Substitutions in a nanobody against a DUF4176 protein

The target was a DUF4176 domain-containing protein from Bacillaceae, or possibly a single domain of it.

Target sequence: MVKIEVEKETLLPIGSVVRFKSWEQLVMIYGRKQMDSKTKEEWDYVACYYPIGNISTEYNLFFNHEHVSEIVFTGYINDEEIKLSEDLKR

Starting nanobody: EVQLVESGGRLVRTGGSLRLSCAASGFTISSYLMGWFRQAPGKEREVVAAIGRSGSSPWHADFVKGRFTISRDNAKNTVYLQMNSLKPEDTAVYYCAAFGGRYGPGDSNYWGQGTQVTVSS

The two are predicted to dock like this:
């Protein structure tokens, strides 16, 4: 069997500010491929509300890339970020 | 039916105080991060204050810090905004909102209809 090529989704860099469909509120991504300790479920992103920030764990939320409807700001990308993003595709 | 209903907005003089209330029905606010927003004519809506689910970790925007205090009473299903040292710049419609819960678009974003605060010279 010839190896089947699977296109892996590239996650947004931390620092990105995004919006969900039907939400007015913006969120800022500060973590990726994070497990929620309550449900043991892994999520593409953990974020806080923009511009409030991550005041406490009560201010965080989890979501996946398909939930993003608008990218308002793309976070900083350098060689280190590129390397990490490739690792997180696994 | 889910509702957030703000009350307490009125005309006050510069330097005065007001207490806004936001009563929720149709859902329990105890699982929501709650906030107050305001919108002045011709301006975008801006966040004024927020408070964590348990009443811990209140947050206030810099332009109201020291003057406004958000609080919540989960037993009464109500959120408050104590507004002191009011300035004409605080004139706006004030909205209460329930932010989504812990899981992004899986939770609803609820908004009230607003209460008018007017601060005169």
């Amino acid at each position: 069997m010839v190896k089947i090529e699977v296109e892996k989704e590239t996650l947004l860099p931390i620092g990105s500010v995004v919006r969900f469909k039907s939400w007015e509120q913006l969120v800022m991504i500060y973590g990726r491929k994070q497990m929620d300790s309550k449900t043991k479920e892994e999520w593409d992103y953990v974020a806080c509300y923009y511009p409030i920030g991550n005041i406490s764990t009560e201010y965080n939320l989890f979501f996946n890339h398909e939930h993003v409807s608008e990218i308002v700001f793309t976070g900083y990308i350098n060689d280190e970020e590129i390397k990490l993003s490739e690792d997180l595709k696994r | 039916e889910v509702q957030l209903v703000e009350s307490g907005g009125r005309l006050v003089r510069t330097g005065g105080s007001l207490r806004l209330s936001c009563a929720a029905s149709g859902f329990t606010i105890s699982s929501y991060l709650m906030g107050w927003f305001r919108q002045a004519p011709g301006k975008e809506r801006e966040v004024v204050a927020a408070i964590g689910r348990s009443g811990s970790s209140p947050w206030h925007a810099d332009f109201v810090k020291g003057r406004f205090t958000i609080s919540r009473d989960n037993a009464k299903n109500t959120v408050y905004l104590q507004m002191n040292s009011l300035k004409p710049e605080d004139t706006a419609v004030y909205y209460c909102a329930a932010f989504g819960g812990r899981y992004g678009p899986g939770d609803s974003n609820y908004w009230g209809q607003g209460t008018q605060v007017t601060v005169s010279s």

The site lay mostly on target loops, with help from strand residues such as Y49 and F62 and from H67 in a helix. The binder's CDR2 met target I52 and the stretch from I55 to Y59. Its CDR3 ran across an aromatic surface including target F20, W23, W43, Y49 and F62, and its framework R45 formed a salt bridge with target E24. Numbering is sequential along each chain and follows no antibody scheme.

All structures and binding changes were computed predictions, not measurements. Each mutant was built on the best design so far and compared with it, and substitutions were carried forward only where stated.

1. The first mutant combined R53N in CDR2 with P105M in CDR3. Binder R53 had hydrogen-bonded to target E58, and P105 had rested against target F20 and H67. Swapped into the starting design, the pair was predicted to impair binding. The complex could not be modelled reliably, so no contacts were available to explain the loss.

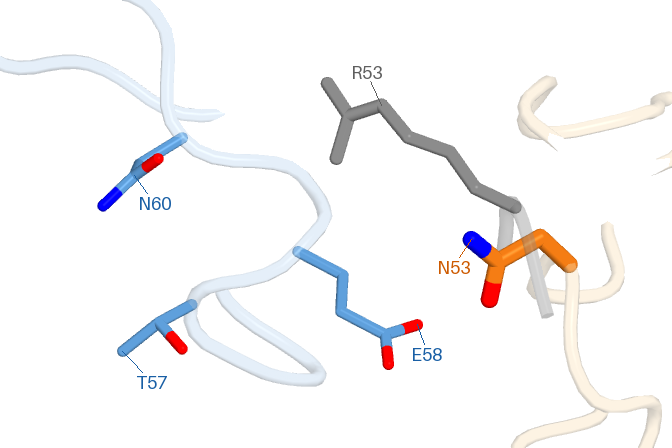
R53N near target T57, E58 and N60, with the old side chain gray, the new one orange and target residues blue. Each close-up shows one of several predicted models, with close polar atoms joined by dashes; the discussion ignores those that don't recur across predictions.

2. R53H came with G101I and N109F in CDR3. The arginine had bonded to target E58, the glycine had grazed target Y49 and L61, and the asparagine had leaned on target W23. With these substitutions, engagement was expected to be impaired. H53 kept a backbone hydrogen bond to target E58, I101 only brushed target L61, and F109 lay against target W23 and Q25. The added hydrophobic bulk may not have repaid the lost bond to the E58 backbone.

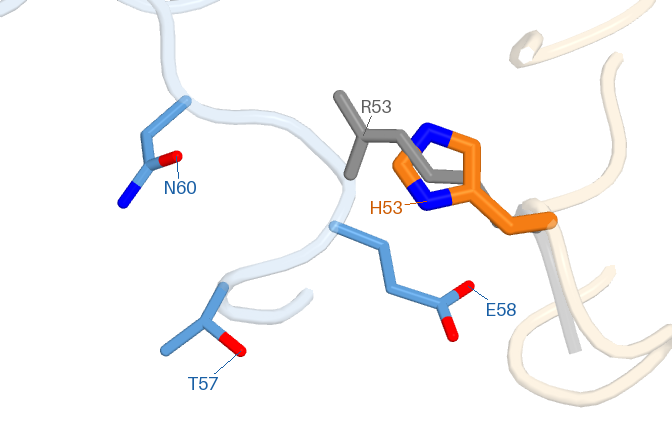
R53H beside target T57, E58 and N60.

3. S57H and N109E changed a CDR2 serine that hydrogen-bonded to target S56 and Y59, and the asparagine on target W23. In the prediction, they seemed to favor complex formation, and both were carried forward. H57 rested on target S56 and kept its backbone bond to target Y59. E109 stayed on target W23 while adding packing against target E24 and a hydrogen bond to its backbone. A carboxylate is a good acceptor for backbone amides, which may explain the gain, although neither substitution was tested alone.

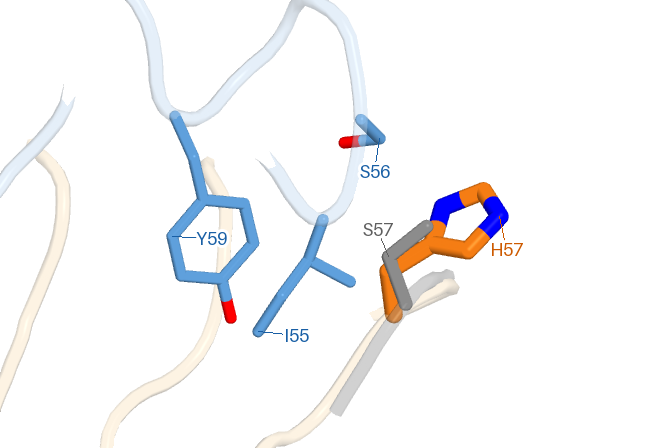
S57H beside target I55, S56 and Y59.

4. L33Y in CDR1 was paired with P105V. The leucine had sat against target Y49 and Y59, and the proline against target F20 and H67. The predicted effect was much weaker binding. Y33 retained both partners, but V105 made no lasting contact, and the backbone bond to target F62 passed from binder R102 to G101. Removing the rigid proline probably let CDR3 slip.

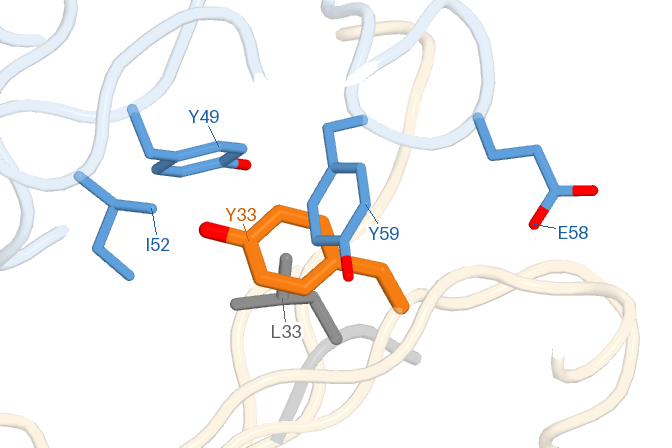
L33Y among target Y49, I52, E58 and Y59.

5. G52S, R53K and W59F all fell in CDR2. The glycine had skimmed target E58 and Y59, the arginine had held target E58, and the tryptophan had covered target I52 and I55. Together they sharply impaired modelled binding. S52 settled against target Y59 and K53 kept the arginine's contacts, but F59 no longer reached target I55, and binder A50 lost its backbone bond to target Y59. The smaller ring and crowding at binder position 52 were both plausible causes.

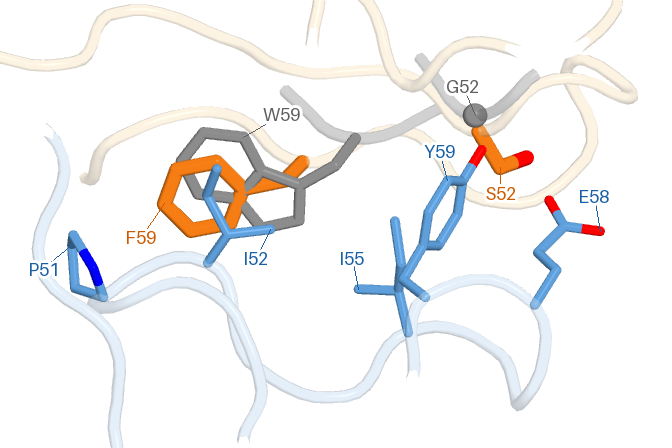
W59F and G52S with target P51, I52, I55, E58 and Y59.

6. I51Y and Y103I replaced a CDR2 isoleucine at the fringe of target Y59 and a CDR3 tyrosine that hydrogen-bonded to target D36 and contacted W43 and F62. Once the binder took them on, its predicted engagement was impaired. I103 lay instead among target F20, W23, L61, F63 and H67, while binder R53 and S54 lost bonds to target E58. The new hydrophobic packing apparently did not offset the disturbance to both loops.

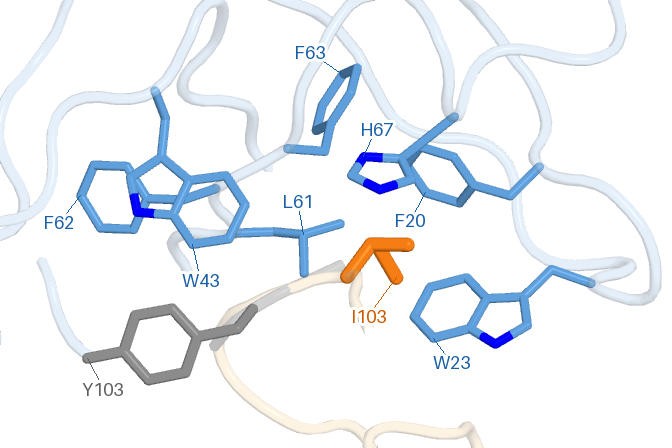
Y103I among target F20, W23, W43, L61, F62, F63 and H67.

7. R53I, Y103V and P105D altered the arginine on target E58, the tyrosine on target D36, W43 and F62, and the proline on target F20 and H67. Relative to the best design so far, they were computed to disfavor complex formation. I53 kept only its backbone bond. V103 took over the patch around target F20 and H67, leaving D105 without a stable partner. A charged aspartate probably suited that largely nonpolar patch poorly.

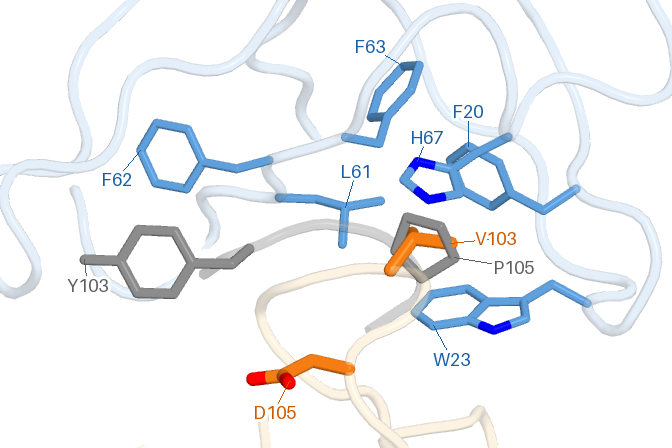
Y103V and P105D near target F20, L61, F62, F63 and H67, with the old binder laid onto the new pose.

8. P105A and E109Y removed the proline on target F20 and H67 and the glutamate on target W23 and E24. The expected result was far weaker binding. No dependable pose emerged, so it remained a guess that a looser CDR3 and the missing carboxylate were responsible.

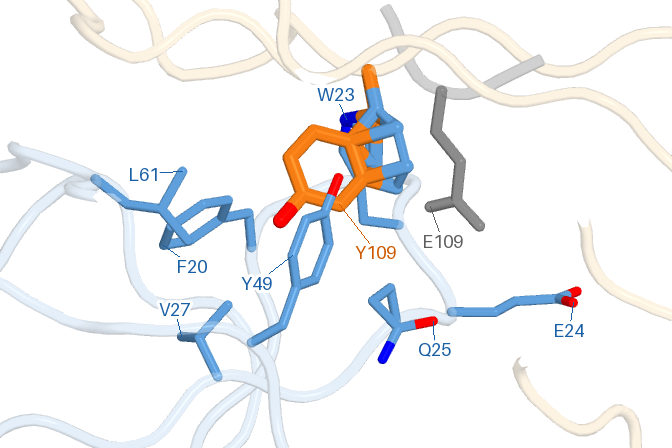
E109Y near target W23, E24, Q25 and Y49.

9. G100P and G101P replaced adjacent CDR3 glycines that made only glancing contact, the first with target W23 and Y49 and the second with target Y49 and L61. Swapped in, they boosted predicted binding, and both were kept. P100 pressed on target W23 and made a backbone hydrogen bond to target Y49. P101 took over the backbone pairing with target F62 from binder R102, which now reached target W43, while binder Y103 reached target F20. Proline restricts backbone motion, so the pair may have held the loop in a shape that fitted this surface.

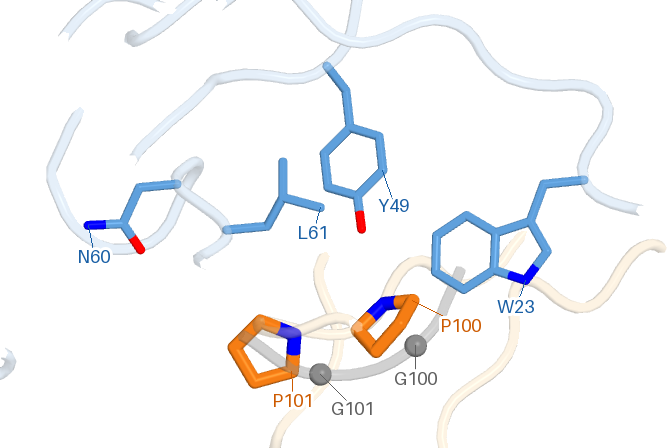
G100P and G101P beside target W23, Y49, N60 and L61.

10. A50Y and P100M changed a CDR2 alanine tucked against target I52 and Y59, and the proline on target W23 and Y49. With both in place, modelled engagement was severely impaired. Y50 gained a hydrogen bond to target Q25, but binder V47 came away from target P51 and I52. M100 stayed on target W23 without the bond to Y49. The tyrosine may have wedged the surfaces apart while the methionine relaxed CDR3.

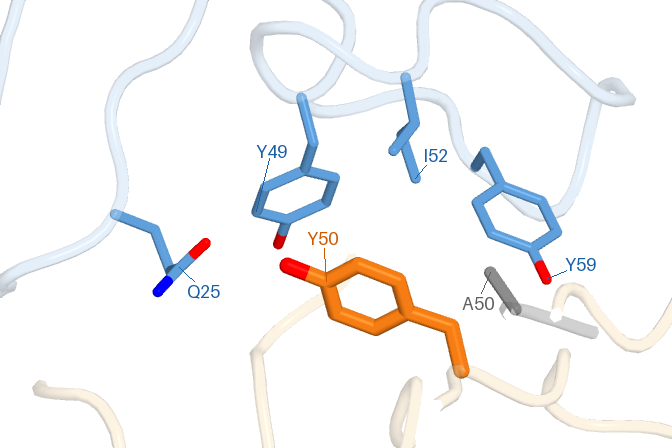
A50Y among target Q25, Y49, I52 and Y59.

11. I51F and G52F placed aromatic rings side by side in CDR2. The isoleucine had made a backbone bond to target Y59, and the glycine had lightly touched target E58 and Y59. In the prediction, the pair strongly disfavored complex formation. The binder could not be placed with confidence, so crowding against this target loop was only a possible explanation.

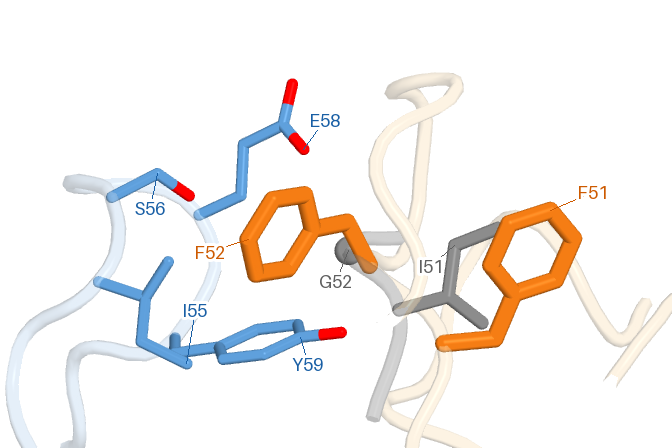
G52F and I51F near target I55, S56, E58 and Y59.

12. The reversion H57S came with F99L and D107S in CDR3. The histidine had contacted target S56 and Y59, the phenylalanine had lain on target Q25 and Y49, and the aspartate had grazed target W23. The predicted effect was stronger binding, and all three were carried forward. S57 hydrogen-bonded to target S56, E58 and Y59, L99 stayed on target Y49, and S107 remained peripheral. Binder W111 now met target Q25, perhaps because leucine left it room, though the gain could not be assigned to one substitution.

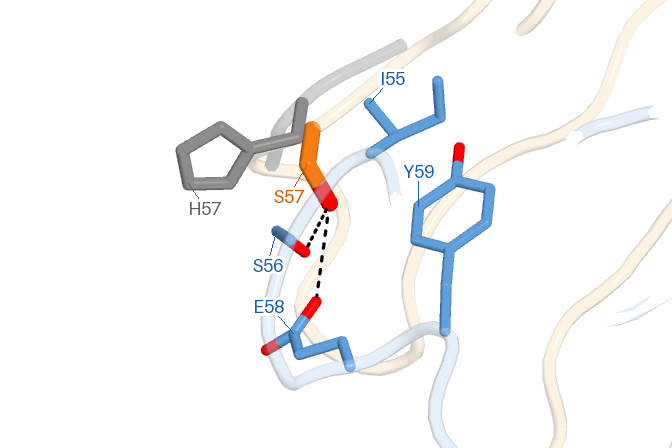
H57S beside target I55, S56, E58 and Y59.

13. L99F and R102G changed the leucine on target Y49 and an arginine that formed a salt bridge with target D36 and lay along target W43 and F62. Introduced together, they impaired computed binding. F99 regained target Q25 as binder W111 lost it, and G102 made only faint contacts. Arginine offers both a charge for an acidic partner and a long chain for aromatic neighbors, so its removal was a likely cost.

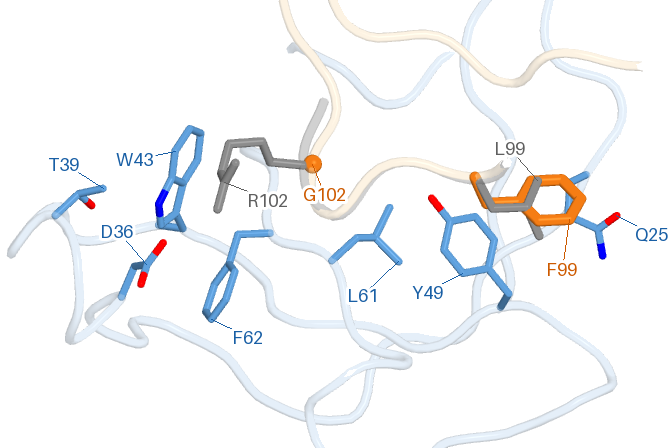
R102G and L99F with target Q25, D36, W43, Y49 and F62.

14. P101G and S108F replaced the proline paired with the target F62 backbone and a CDR3 serine at the edge of target W23. A binder carrying both was expected to engage less well. G101 lost the backbone bond, F108 gained no real packing, and binder R102 moved close to the like-charged target K38. Glycine's flexibility probably allowed the loop to drift.

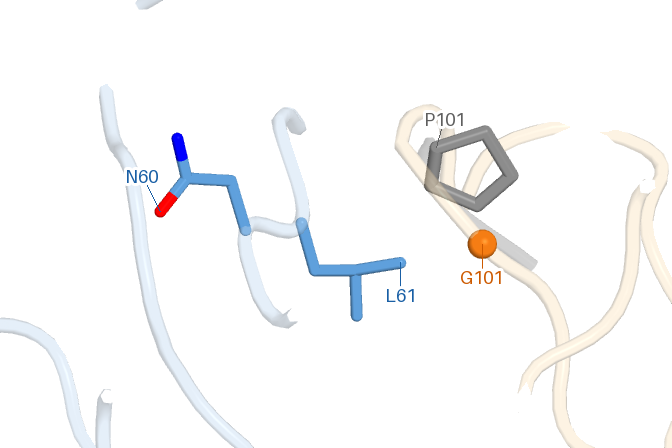
P101G beside target N60 and L61.

15. R53S and E109Q neutralized the arginine lying on target E58 and the glutamate that contacted target W23 and bonded to the backbone of target E24 and Q25. Relative to the best design so far, they were predicted to disfavor complex formation heavily. S53 hydrogen-bonded to target E58 without packing against it, and Q109 lost the bond to target Q25. Serine may have been too short, and glutamine a poorer acceptor than glutamate.

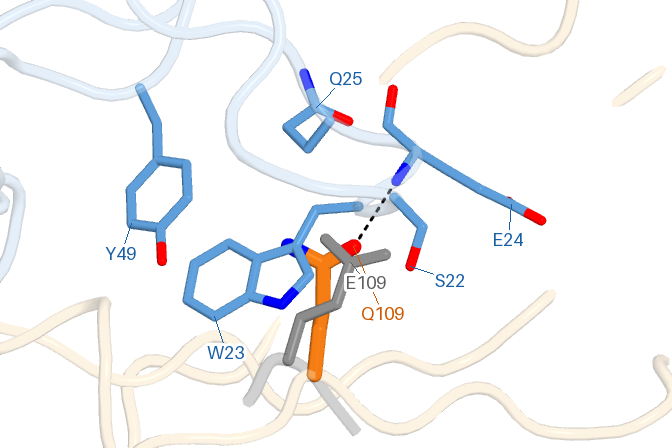
E109Q near target S22, W23, E24, Q25 and Y49.

16. P101N and S107M changed the proline bonded to target F62 and a serine that scarcely met target W23. Predicted binding became neither clearly stronger nor weaker, and the pair was not kept. N101 preserved the backbone pairing, and M107 stayed marginal. This suggested that the main-chain bond at position 101 mattered more than the proline ring itself.

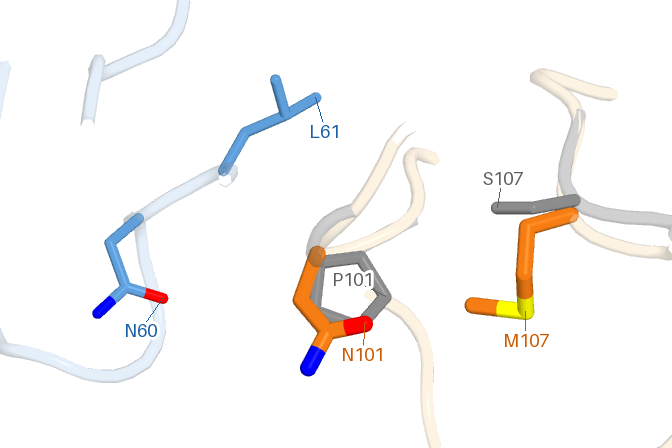
P101N and S107M, with target N60 and L61.

17. L99F and E109N restored two starting residues, replacing the leucine on target Y49 and the glutamate on target W23, E24 and Q25. Swapped back in, they impaired modelled binding. N109 touched only target W23, probably being too short to reach the neighboring backbone. F99 again contacted target Q25, apparently at the expense of binder F37 and W111.

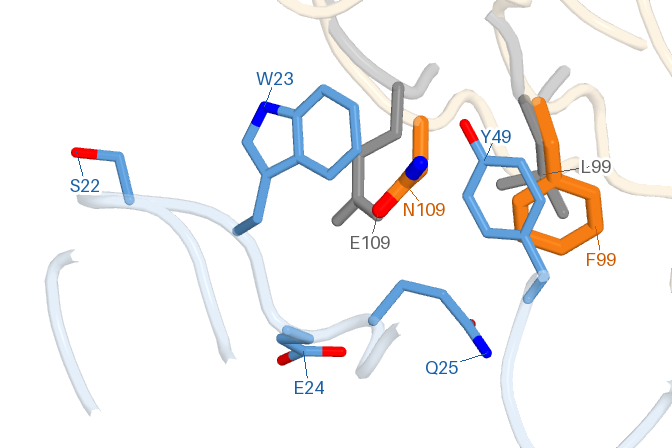
E109N and L99F near target W23, E24, Q25 and Y49.

18. W59Y, Y103S and E109Y altered the tryptophan on target I52 and I55, the tyrosine by then seated on target F20, W23 and H67, and the glutamate bonded to target E24 and Q25. With all three, engagement was predicted to be greatly impaired. Binder Y59 kept both isoleucine contacts. S103 retained a backbone bond to target F62 but lost target H67, and Y109 lay on target W23 and Q25 without hydrogen bonds. Reduced burial and lost polar anchoring in CDR3 may both have contributed.

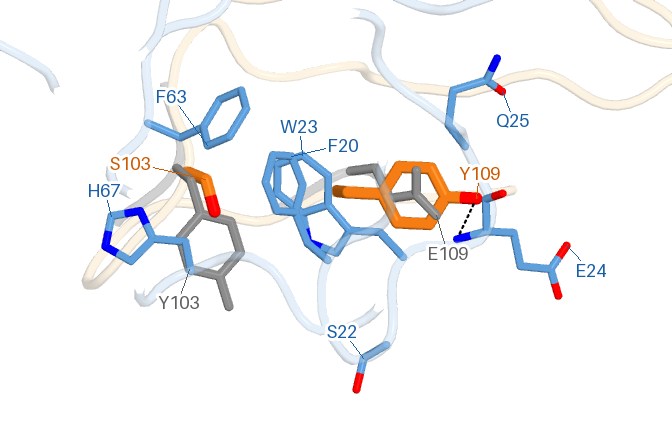
Y103S and E109Y among target F20, W23, E24, Q25 and H67.

19. G52N and P101V replaced the glycine skimming target E58 and Y59 and the proline paired with target F62. In the model, they seemed to disfavor complex formation. V101 kept the backbone bond. N52 hydrogen-bonded to target E58 and Y59, but binder R53 lost its hold on E58 and binder A50 its packing on Y59. The asparagine probably made its contacts by displacing those of its neighbors.

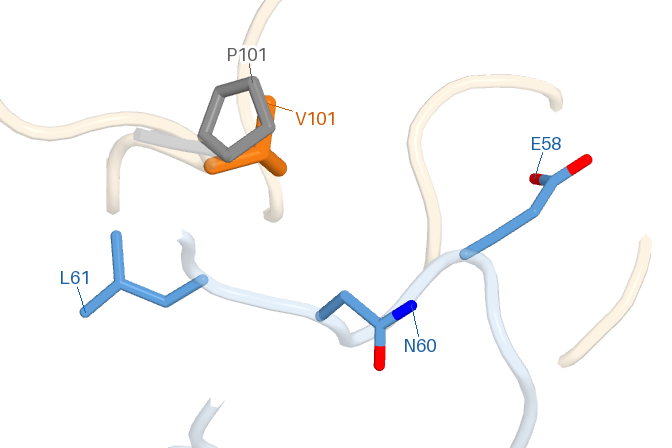
P101V near target E58, N60 and L61.

The best design overall was mutant 12, which was predicted to bind far better than the start and differed from it by F99L, G100P, G101P, D107S and N109E, all in CDR3.

Final sequence: EVQLVESGGRLVRTGGSLRLSCAASGFTISSYLMGWFRQAPGKEREVVAAIGRSGSSPWHADFVKGRFTISRDNAKNTVYLQMNSLKPEDTAVYYCAALPPRYGPGSSEYWGQGTQVTVSS

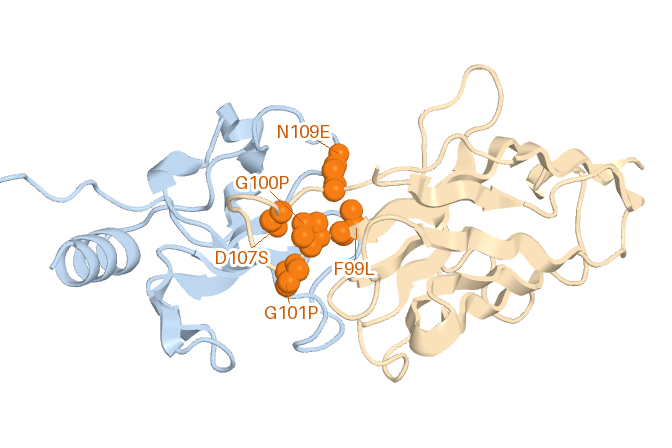
The whole final complex, with the target pale blue, the binder pale orange and side chains that differ from the start as orange spheres.

Against this target, the predictions favored a restrained CDR3 that paired its backbone with target F62 and covered the surrounding aromatics. That meant proline at binder position 100 against target W23, and proline or asparagine at 101. They also favored leucine at 99 on target Y49, arginine at 102 for target D36 and W43, tyrosine at 103 for target F20, W23 and H67, and glutamate at 109 for the backbone of target E24 and Q25. Position 107 accepted serine or methionine.

Elsewhere, the favored binder kept small residues at 50 and 52 beside target Y59, arginine at 53 and serines at 54 and 57 around target E58, and tryptophan at 59 over target I52 and I55. Binder L33 and V47 added hydrophobic packing, and R45 paired with target E24. The predictions argued against bulk at binder positions 50 to 52, glycine at 100 to 102, neutral residues at 109, and replacing R53, Y103 or P105. Because every mutant carried several substitutions, these preferences were inferred from combinations.